Antibody variants against a Dyadobacter DUF2958 protein

The target is a DUF2958 domain-containing protein from Dyadobacter: MSKMIPQNLIEIMIHNAQEVQNQLAKDHAPVVKLHSKYGKAIWLLSELDPVNNIAFGLCDLGQGNPELSYVSLSDLASLKHARLKVPMVETDPSFDGKFPMSIYLKAARAAGKVVEDDAVLSLLSPLE

The starting antibody Fv, with its heavy chain (HC) and light chain (LC) each numbered sequentially: VH: QVQLVQSGAEVKKPGASVKVSCKAFGYDFTEFYIHWVRQAPGQGLEWVGWIYPGDGETKYAQKFQGRVTMTRDTSISTAYMELSRLRSDDTAVYYCARALHYDVPHVMAVWGQGTMVTVSS VL: DIQMTQSPSSVSASVGDRVTIACRASQDVSFELNWYQQRPGKAPQLLIYAAKILKSGVPSRFSGSGSGTDFTLTINSLQPEDFATYYCQQGYRVPSTFGGGTKLEIK

Computed backbone of the complex, before any changes:
């Protein structure tokens, strides 16, 4: 019962995934930020398949190649520090995804890492 | 309602070129990769390449490099694949397919009906 | 390039049977493995993506499993409409590549 993510955010991500499958073509904002406590990895997630516990979002493993990808939440929840035996990955409760995922992706590709600075993201947003 | 509609069947002689069109409906054409995949009679699926209609960037499978050109016209939401110097082994059904998600080409979610291209000597 | 090896190349089965189709990648493709169904004379249709996620409207008798290099498509209790050719495809690296296909025929 490792619940990294609050249930209300899980429900939003499930709904987003259904919209994608139904081809309702929305550019969803990231709903959840996960990060590695002991590394550079960041995941900005917008979709979840609850049957298989697979999420979709912007994945930055700290290697300079942030991209949209699928990730197993079960695998992330199973990651433990080899010595301390504590979870490696946790939710950032302060994260507020104010922009569409495409804006986060554009910024991340340019910087080689996830960008969260609202000023930078606003400059990449359409003026309308 | 998301739909891809392809141009009709073509018959060509060896050495000619063919240009297949794929018109998109029901979504923002500029935001999703379009793949091209072919299938020779009785054979499996073979990836030809993709185009990102937003900026026109393309990637081609190595065996088609130098013979295939993928373009698009965003004003009519249409992607094109042109294959030159046709050979008899280019006889196949050519499909276009749209990616599932914005800005990534990983999954081919919506397929056109296919265009039969026959190259006969 | 990442080679996708699909087995068996064909299988004969009866309505109600359970069928398993294997797909092996020559390199790690993480979860970027998709399954397509192609009925005779029709375009392929997305069946499963990200190794395990059923496309909306796909019956629950279909399931996908695996990650990395070894993947499986399972069809429980075959129905008449399931007799088709099935392809795996990796979306992990350019060029995208397909398995050779598995033709599922009625016995």
């Amino acid at each position: 019962m490792s619940k990294m993510i609050p249930q209300n955010l899980i429900e939003i991500m499930i709904h987003n995934a259904q919209e994608v499958q139904n081809q309702l073509a929305k550019d969803h904002a990231p709903v959840v930020k996960l990060h590695s406590k002991y590394g550079k990895a960041i995941w900005l997630l917008s979709e979840l398949d609850p049957v298989n516990n697979i999420a979709f979002g912007l994945c930055d493993l700290g290697q300079g190649n942030p991209e949209l990808s699928y990730v197993s939440l079960s695998d992330l929840a199973s990651l433990k520090h080899a010595r301390l035996k504590v979870p490696m990955v946790e939710t950032d409760p302060s994260f507020d995804g104010k922009f569409p995922m495409s804006i986060y992706l554009k910024a991340a590709r340019a910087a080689g890492k996830v960008v969260e600075d609202d000023a930078v993201l606003s400059l990449l947003s359409p003026l309308e | 309602q998301v739909q891809l509609v392809q141009s009709g069947a073509e018959v060509k002689k060896p050495g000619a070129s063919v240009k297949v069109s794929c018109k998109a409906f029901g979504y923002d054409f500029t935001e999703f990769y379009i793949h091209w995949v072919r299938q020779a009679p009785g054979q499996g699926l073979e990836w030809v390449g993709w185009i990102y209609p937003g900026d026109g960037e393309t990637k081609y499978a190595q065996k088609f490099q130098g013979r295939v050109t993928m373009t698009r016209d965003t004003s009519i939401s249409t992607a094109y694949m042109e294959l030159s110097r046709l050979r008899s082994d280019d006889t196949a059904v050519y499909y276009c397919a749209r990616a599932l998600h914005y800005d990534v080409p990983h999954v081919m979610a919506v397929w056109g009906q296919g265009t039969m291209v026959t190259v006969s000597s | 390039d990442i080679q996708m090896t699909q087995s068996p190349s064909s299988v004969s089965a009866s309505v109600g049977d359970r069928v398993t189709i294997a797909c092996r990648a020559s390199q790690d493709v993480s979860f970027e493995l998709n399954w397509y169904q192609q009925r005779p004379g029709k375009a392929p249709q997305l069946l499963i993506y990200a190794a395990k996620i059923l496309k909306s409207g796909v019956p629950s008798r279909f399931s996908g499993s695996g990650s990395g290099t070894d993947f499986t498509l399972t069809i429980n209790s075959l129905q008449p409409e399931d007799f088709a050719t099935y392809y795996c495809q990796q979306g992990y690296r350019v060029p995208s590549t397909f398995g050779g296909g598995t033709k599922l025929e009625i016995k």

Every statement about binding here is a prediction drawn from a modeled interface, with structures and outcomes alike computed rather than measured.

What does HC E31->G, in CDR-H1, do to the starting design?

Prediction: The variant is predicted to bind more tightly and becomes the running best. Neither glutamate nor glycine holds a lasting contact with the target, so the contacts do not explain the gain. Removing a negative charge or freeing the loop's backbone may help indirectly.

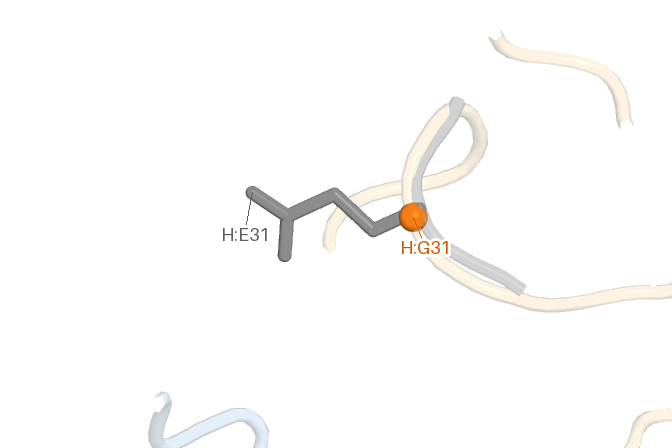
HC E31->G, with the old side chain gray and the new one orange; target residues, blue in close-ups, are too distant to appear here. Throughout, dashed lines are the polar contacts of just the one model drawn; a bond that most other predictions lack is treated as absent in the text.

How does LC L54->R fare in CDR-L2?

Prediction: It scores level with the running best, and leucine stays. Both residues hydrogen-bond to target Q21 through their backbone, which probably explains why such different side chains are interchangeable.

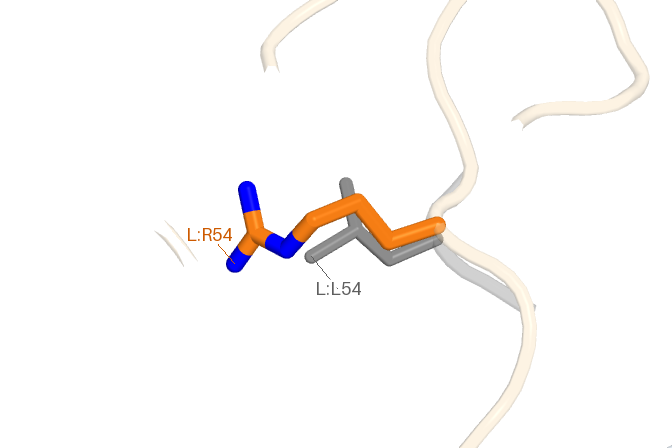
LC L54->R, with no target residue near enough to draw.

What happens with HC F32->I, in CDR-H1?

Prediction: Predicted affinity holds about steady, and the mutation is not kept. Phenylalanine rests against target A25, while isoleucine has no consistent partner. That contact with a small loop residue seems to contribute little.

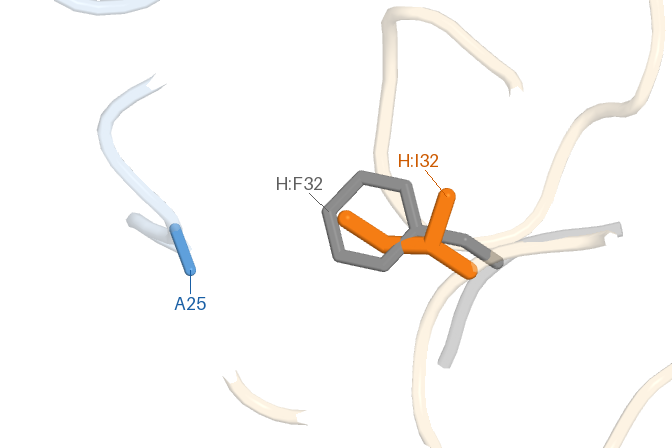
HC F32->I beside target A25.

What is the effect of LC A50->Q, in CDR-L2?

Prediction: The mutation is computed to be strongly unfavorable. Alanine sits against target Y70, a strand residue, and with glutamine the antibody cannot be placed reliably on the target. There are no new contacts to interpret, but a longer, polar side chain may not fit where a methyl group does.

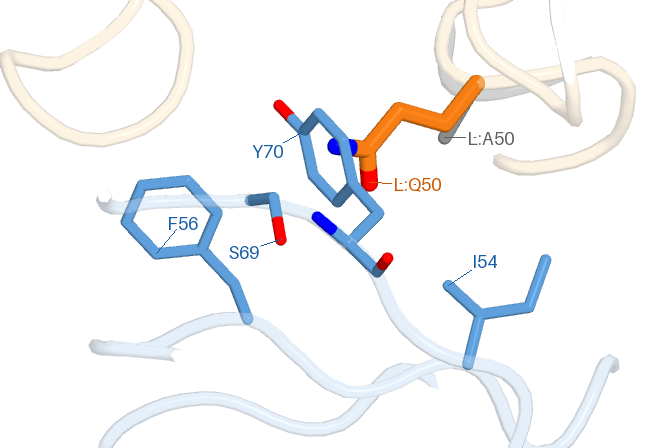
LC A50->Q laid onto the earlier design's pose, with target I54, F56, S69 and Y70.

How does LC I53->L, in the same loop, compare?

Prediction: This variant is predicted to bind more weakly, so isoleucine remains. Isoleucine lies against target D49 and I54; leucine keeps both and also reaches target N52. The two side chains are isomers, which suggests that branching close to the backbone fits this surface better. Touching more residues need not mean fitting better.

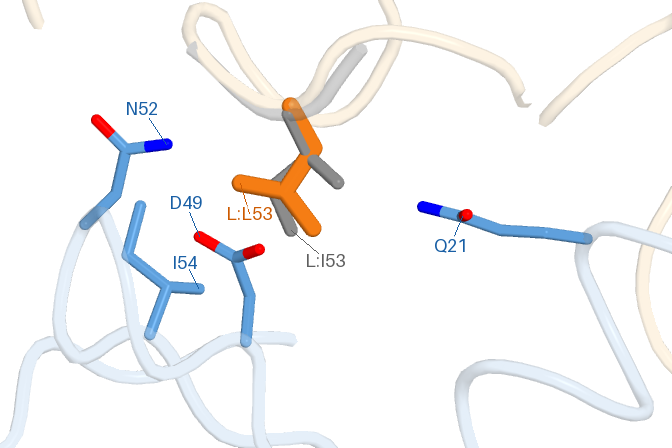
LC I53->L among target Q21, D49, N52 and I54.

What follows from LC F31->L, in CDR-L1?

Prediction: Predicted affinity rises, and the mutation joins HC E31->G in the running best. Phenylalanine contacts target I54 and S72. Leucine keeps I54 but trades S72 for Y70 and V71, on the same target strand. The smaller, more flexible side chain plausibly settles into this hydrophobic patch better than a rigid ring.

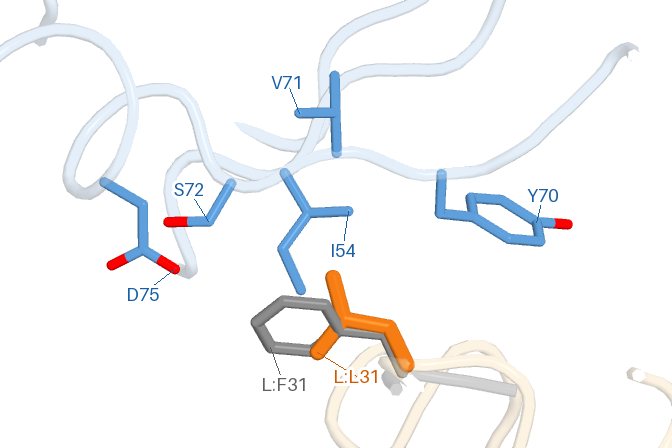
LC F31->L with target I54, Y70, V71, S72 and D75.

What about LC I53->K, which puts a positive charge in CDR-L2?

Prediction: It scores far below the running best. Lysine forms a salt bridge with target D49, and elsewhere HC V107 comes against target Y70, but the contact isoleucine makes with target I54 is gone. Pairing charges means stripping water from both, and here the pair apparently cannot repay the loss of a well-fitted hydrophobic group.

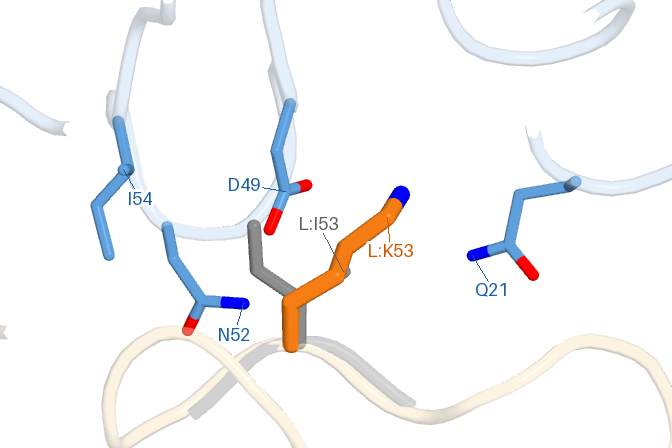
LC I53->K with target Q21, D49, N52 and I54.

Does LC K52->R, one position earlier, change the picture?

Prediction: The mutation is computed to be neutral, and lysine is retained. Either residue makes a backbone hydrogen bond to target N52 and leans on target N52 and I54. Both are long and positively charged, and they appear to do the same job.

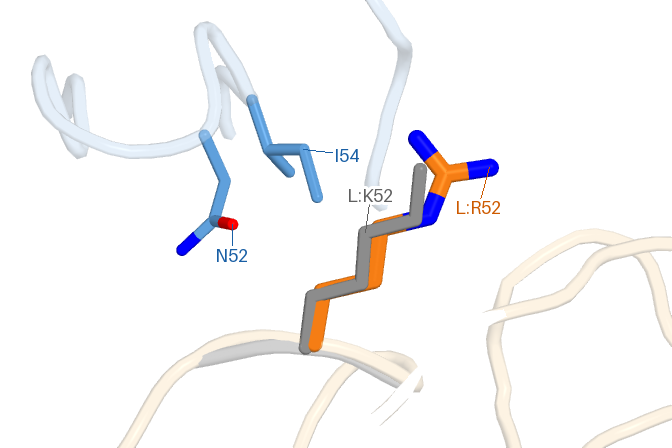
LC K52->R next to target N52 and I54.

What does LC R93->S do in CDR-L3?

Prediction: The variant scores about the same as the running best and is set aside. Neither residue engages the target steadily, consistent with a position where length and charge matter little.

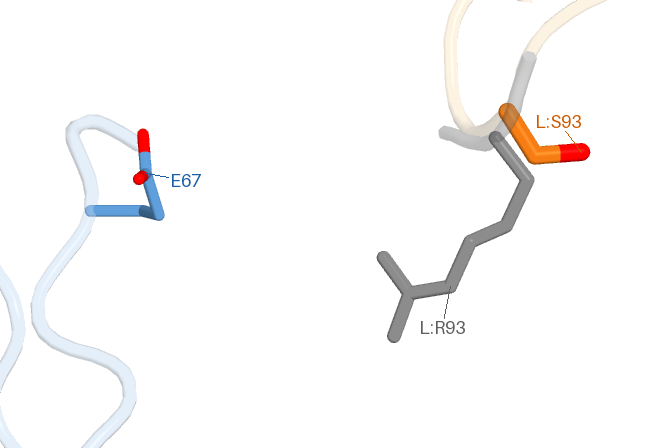
LC R93->S near target E67.

How does the design respond to LC A50->V, in CDR-L2?

Prediction: Predicted affinity falls sharply. Valine keeps alanine's contact with target Y70 and adds target I54, but LC L31 loses its hold on target I54, Y70 and V71. The extra bulk seems to displace that leucine from the patch. Together with the glutamine result, this points to limited room at LC 50, even for a hydrophobic residue.

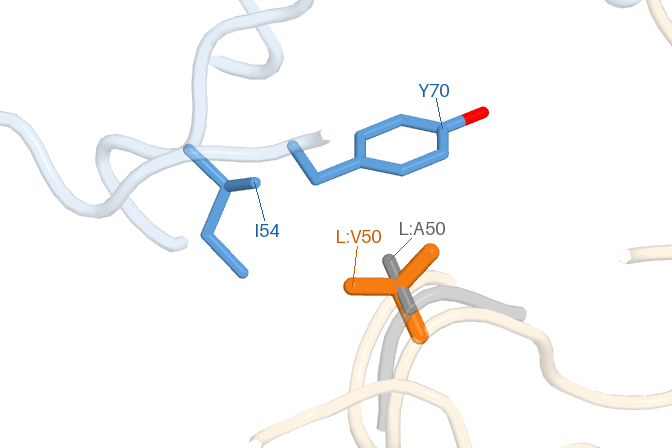
LC A50->V with target I54 and Y70.

What does LC I53->L do now that LC L31 is in place?

Prediction: It scores below the running best. As before, leucine adds target N52 to the D49 and I54 contacts that isoleucine makes. The apparent preference for isoleucine's shape holds with either phenylalanine or leucine at LC 31.

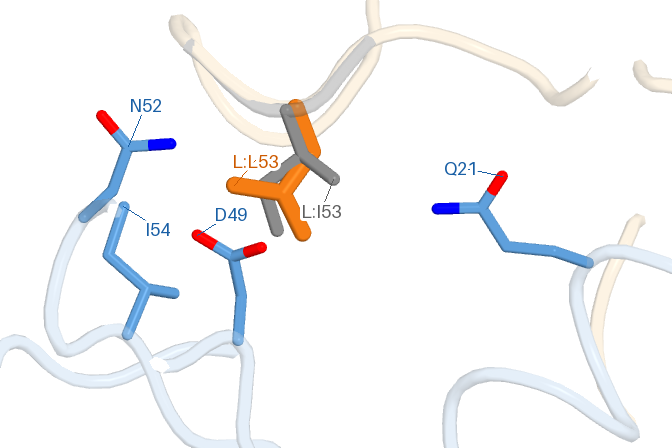
LC I53->L beside target Q21, D49, N52 and I54.

Where does HC D103->H, in CDR-H3, leave the design?

Prediction: Predicted affinity is essentially unchanged, so aspartate stays. Aspartate only grazes target S102, L105 and R109, whereas histidine settles against S102, in a helix. This looks like the rim of the interface, where exchanging a negative charge for a ring has little consequence.

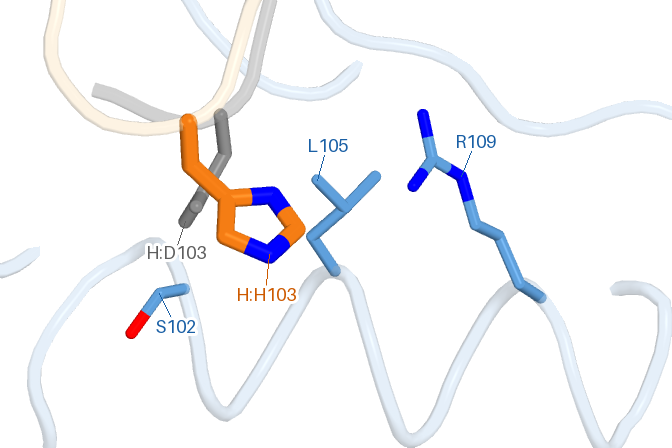
HC D103->H with target S102, L105 and R109.

What comes of LC A50->R, in CDR-L2?

Prediction: The variant is predicted to bind far more weakly. With arginine replacing the alanine that meets target Y70, no dependable bound arrangement emerges. Polar, hydrophobic and charged replacements all do badly here, making size the likeliest shared cause.

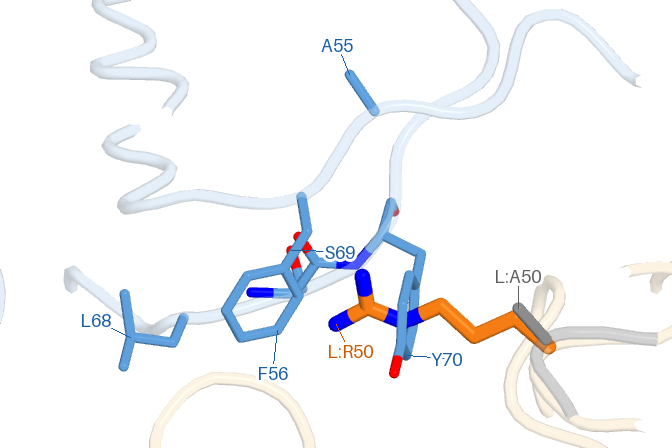
LC A50->R laid onto the earlier design's pose, with target A55, F56, L68, S69 and Y70.

How does HC F32->I fare in a design that carries LC L31?

Prediction: It scores on a par with the running best, and phenylalanine remains. The ring's contact with target A25 dwindles to a faint brush with isoleucine, again suggesting that little depends on it.

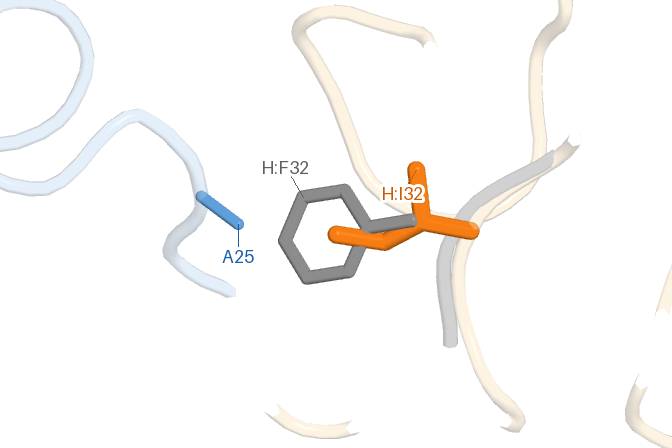
HC F32->I near target A25.

What is the result of LC S56->A, in CDR-L2?

Prediction: Computed binding hardly moves, and serine is kept. Alanine preserves both the backbone hydrogen bond to target Q21 and the packing against it, so the serine hydroxyl appears dispensable.

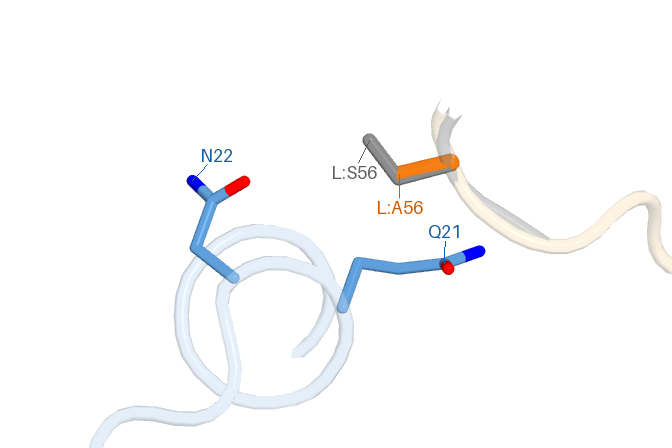
LC S56->A with target Q21 and N22.

What happens with HC V104->A, in CDR-H3?

Prediction: The mutation is computed to be favorable and enters the running best. Alanine touches target L68, as valine does. Relative to the previous running best, HC H106 gains a hydrogen bond to the backbone of L68 and packs against that residue, while HC H101 loses contact with target V20. A smaller side chain may let the loop shift toward the target strand, so the benefit could come through a neighbor.

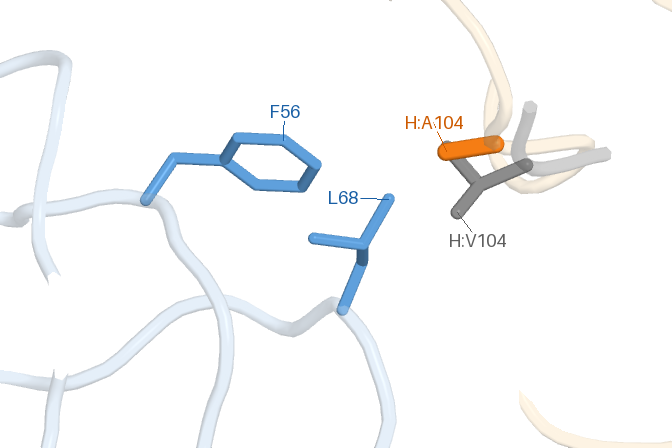
HC V104->A with target F56 and L68.

How does HC Y102->R, also in CDR-H3, compare?

Prediction: It is predicted to bind about as tightly as the running best and is not carried forward. Tyrosine lies along target loop residues K26 and D27. Arginine keeps D27, gives up K26 and hydrogen-bonds to the backbone of target A25. Meanwhile HC H101 regains target V20, HC V107 meets target Y70, and HC H106 stops packing against target L68. The gains and losses may roughly cancel.

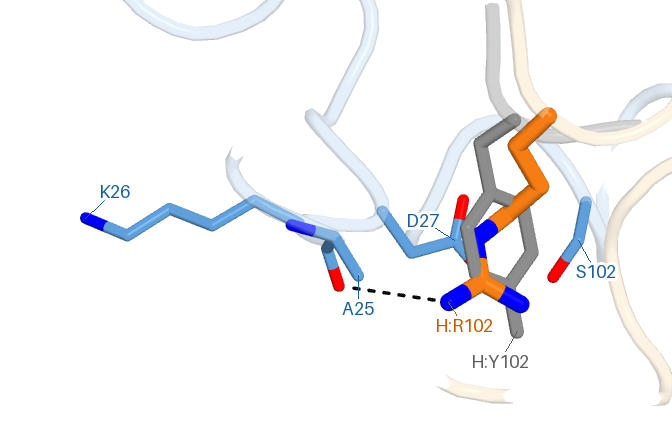
HC Y102->R with target A25, K26, D27 and S102.

The best design overall combines HC E31->G, LC F31->L and HC V104->A. It is predicted to bind far more tightly than the start, and its interface is modeled with confidence.

Its sequence: VH: QVQLVQSGAEVKKPGASVKVSCKAFGYDFTGFYIHWVRQAPGQGLEWVGWIYPGDGETKYAQKFQGRVTMTRDTSISTAYMELSRLRSDDTAVYYCARALHYDAPHVMAVWGQGTMVTVSS VL: DIQMTQSPSSVSASVGDRVTIACRASQDVSLELNWYQQRPGKAPQLLIYAAKILKSGVPSRFSGSGSGTDFTLTINSLQPEDFATYYCQQGYRVPSTFGGGTKLEIK

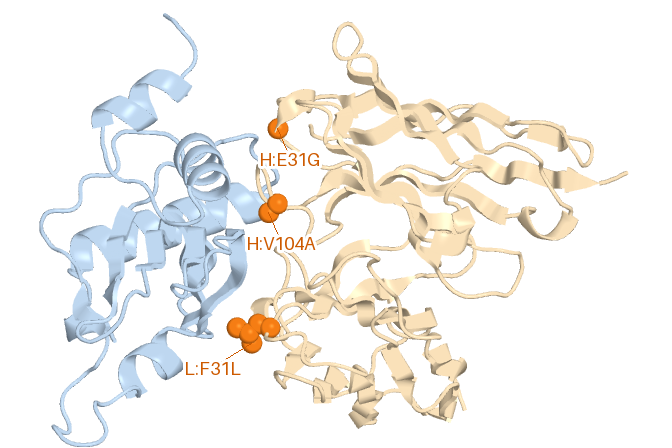
The whole final complex, with the target pale blue, the antibody pale orange and the side chains that differ from the start as orange spheres.

Taken together, the predictions favor a binder that fits closely over the target strands bearing I54, F56, L68 and Y70. Target Y70 is the hub, met by LC L31, E32, Y49 and A50 and by HC H101, which also hydrogen-bonds to target E47 and rests on target F56. Target Q21 is held by LC Y49 and the CDR-L2 backbone. LC E32, LC Y49, HC H101 and HC H106 are never mutated, so the case for them rests on modeled contacts alone.

The preferred side chains are mostly small or aliphatic: alanine at LC 50, isoleucine at LC 53, leucine over phenylalanine at LC 31, and alanine over valine at HC 104, with HC H106 bonding to the backbone of target L68. Glycine is favored over glutamate at HC 31, for reasons the contacts leave open. LC 52, 54, 56 and 93 and HC 32, 102 and 103 tolerate the replacements tried, without benefit. The predictions argue against adding bulk at LC 50 and against exchanging the isoleucine at LC 53, whether for its isomer leucine or for a lysine that offers a salt bridge.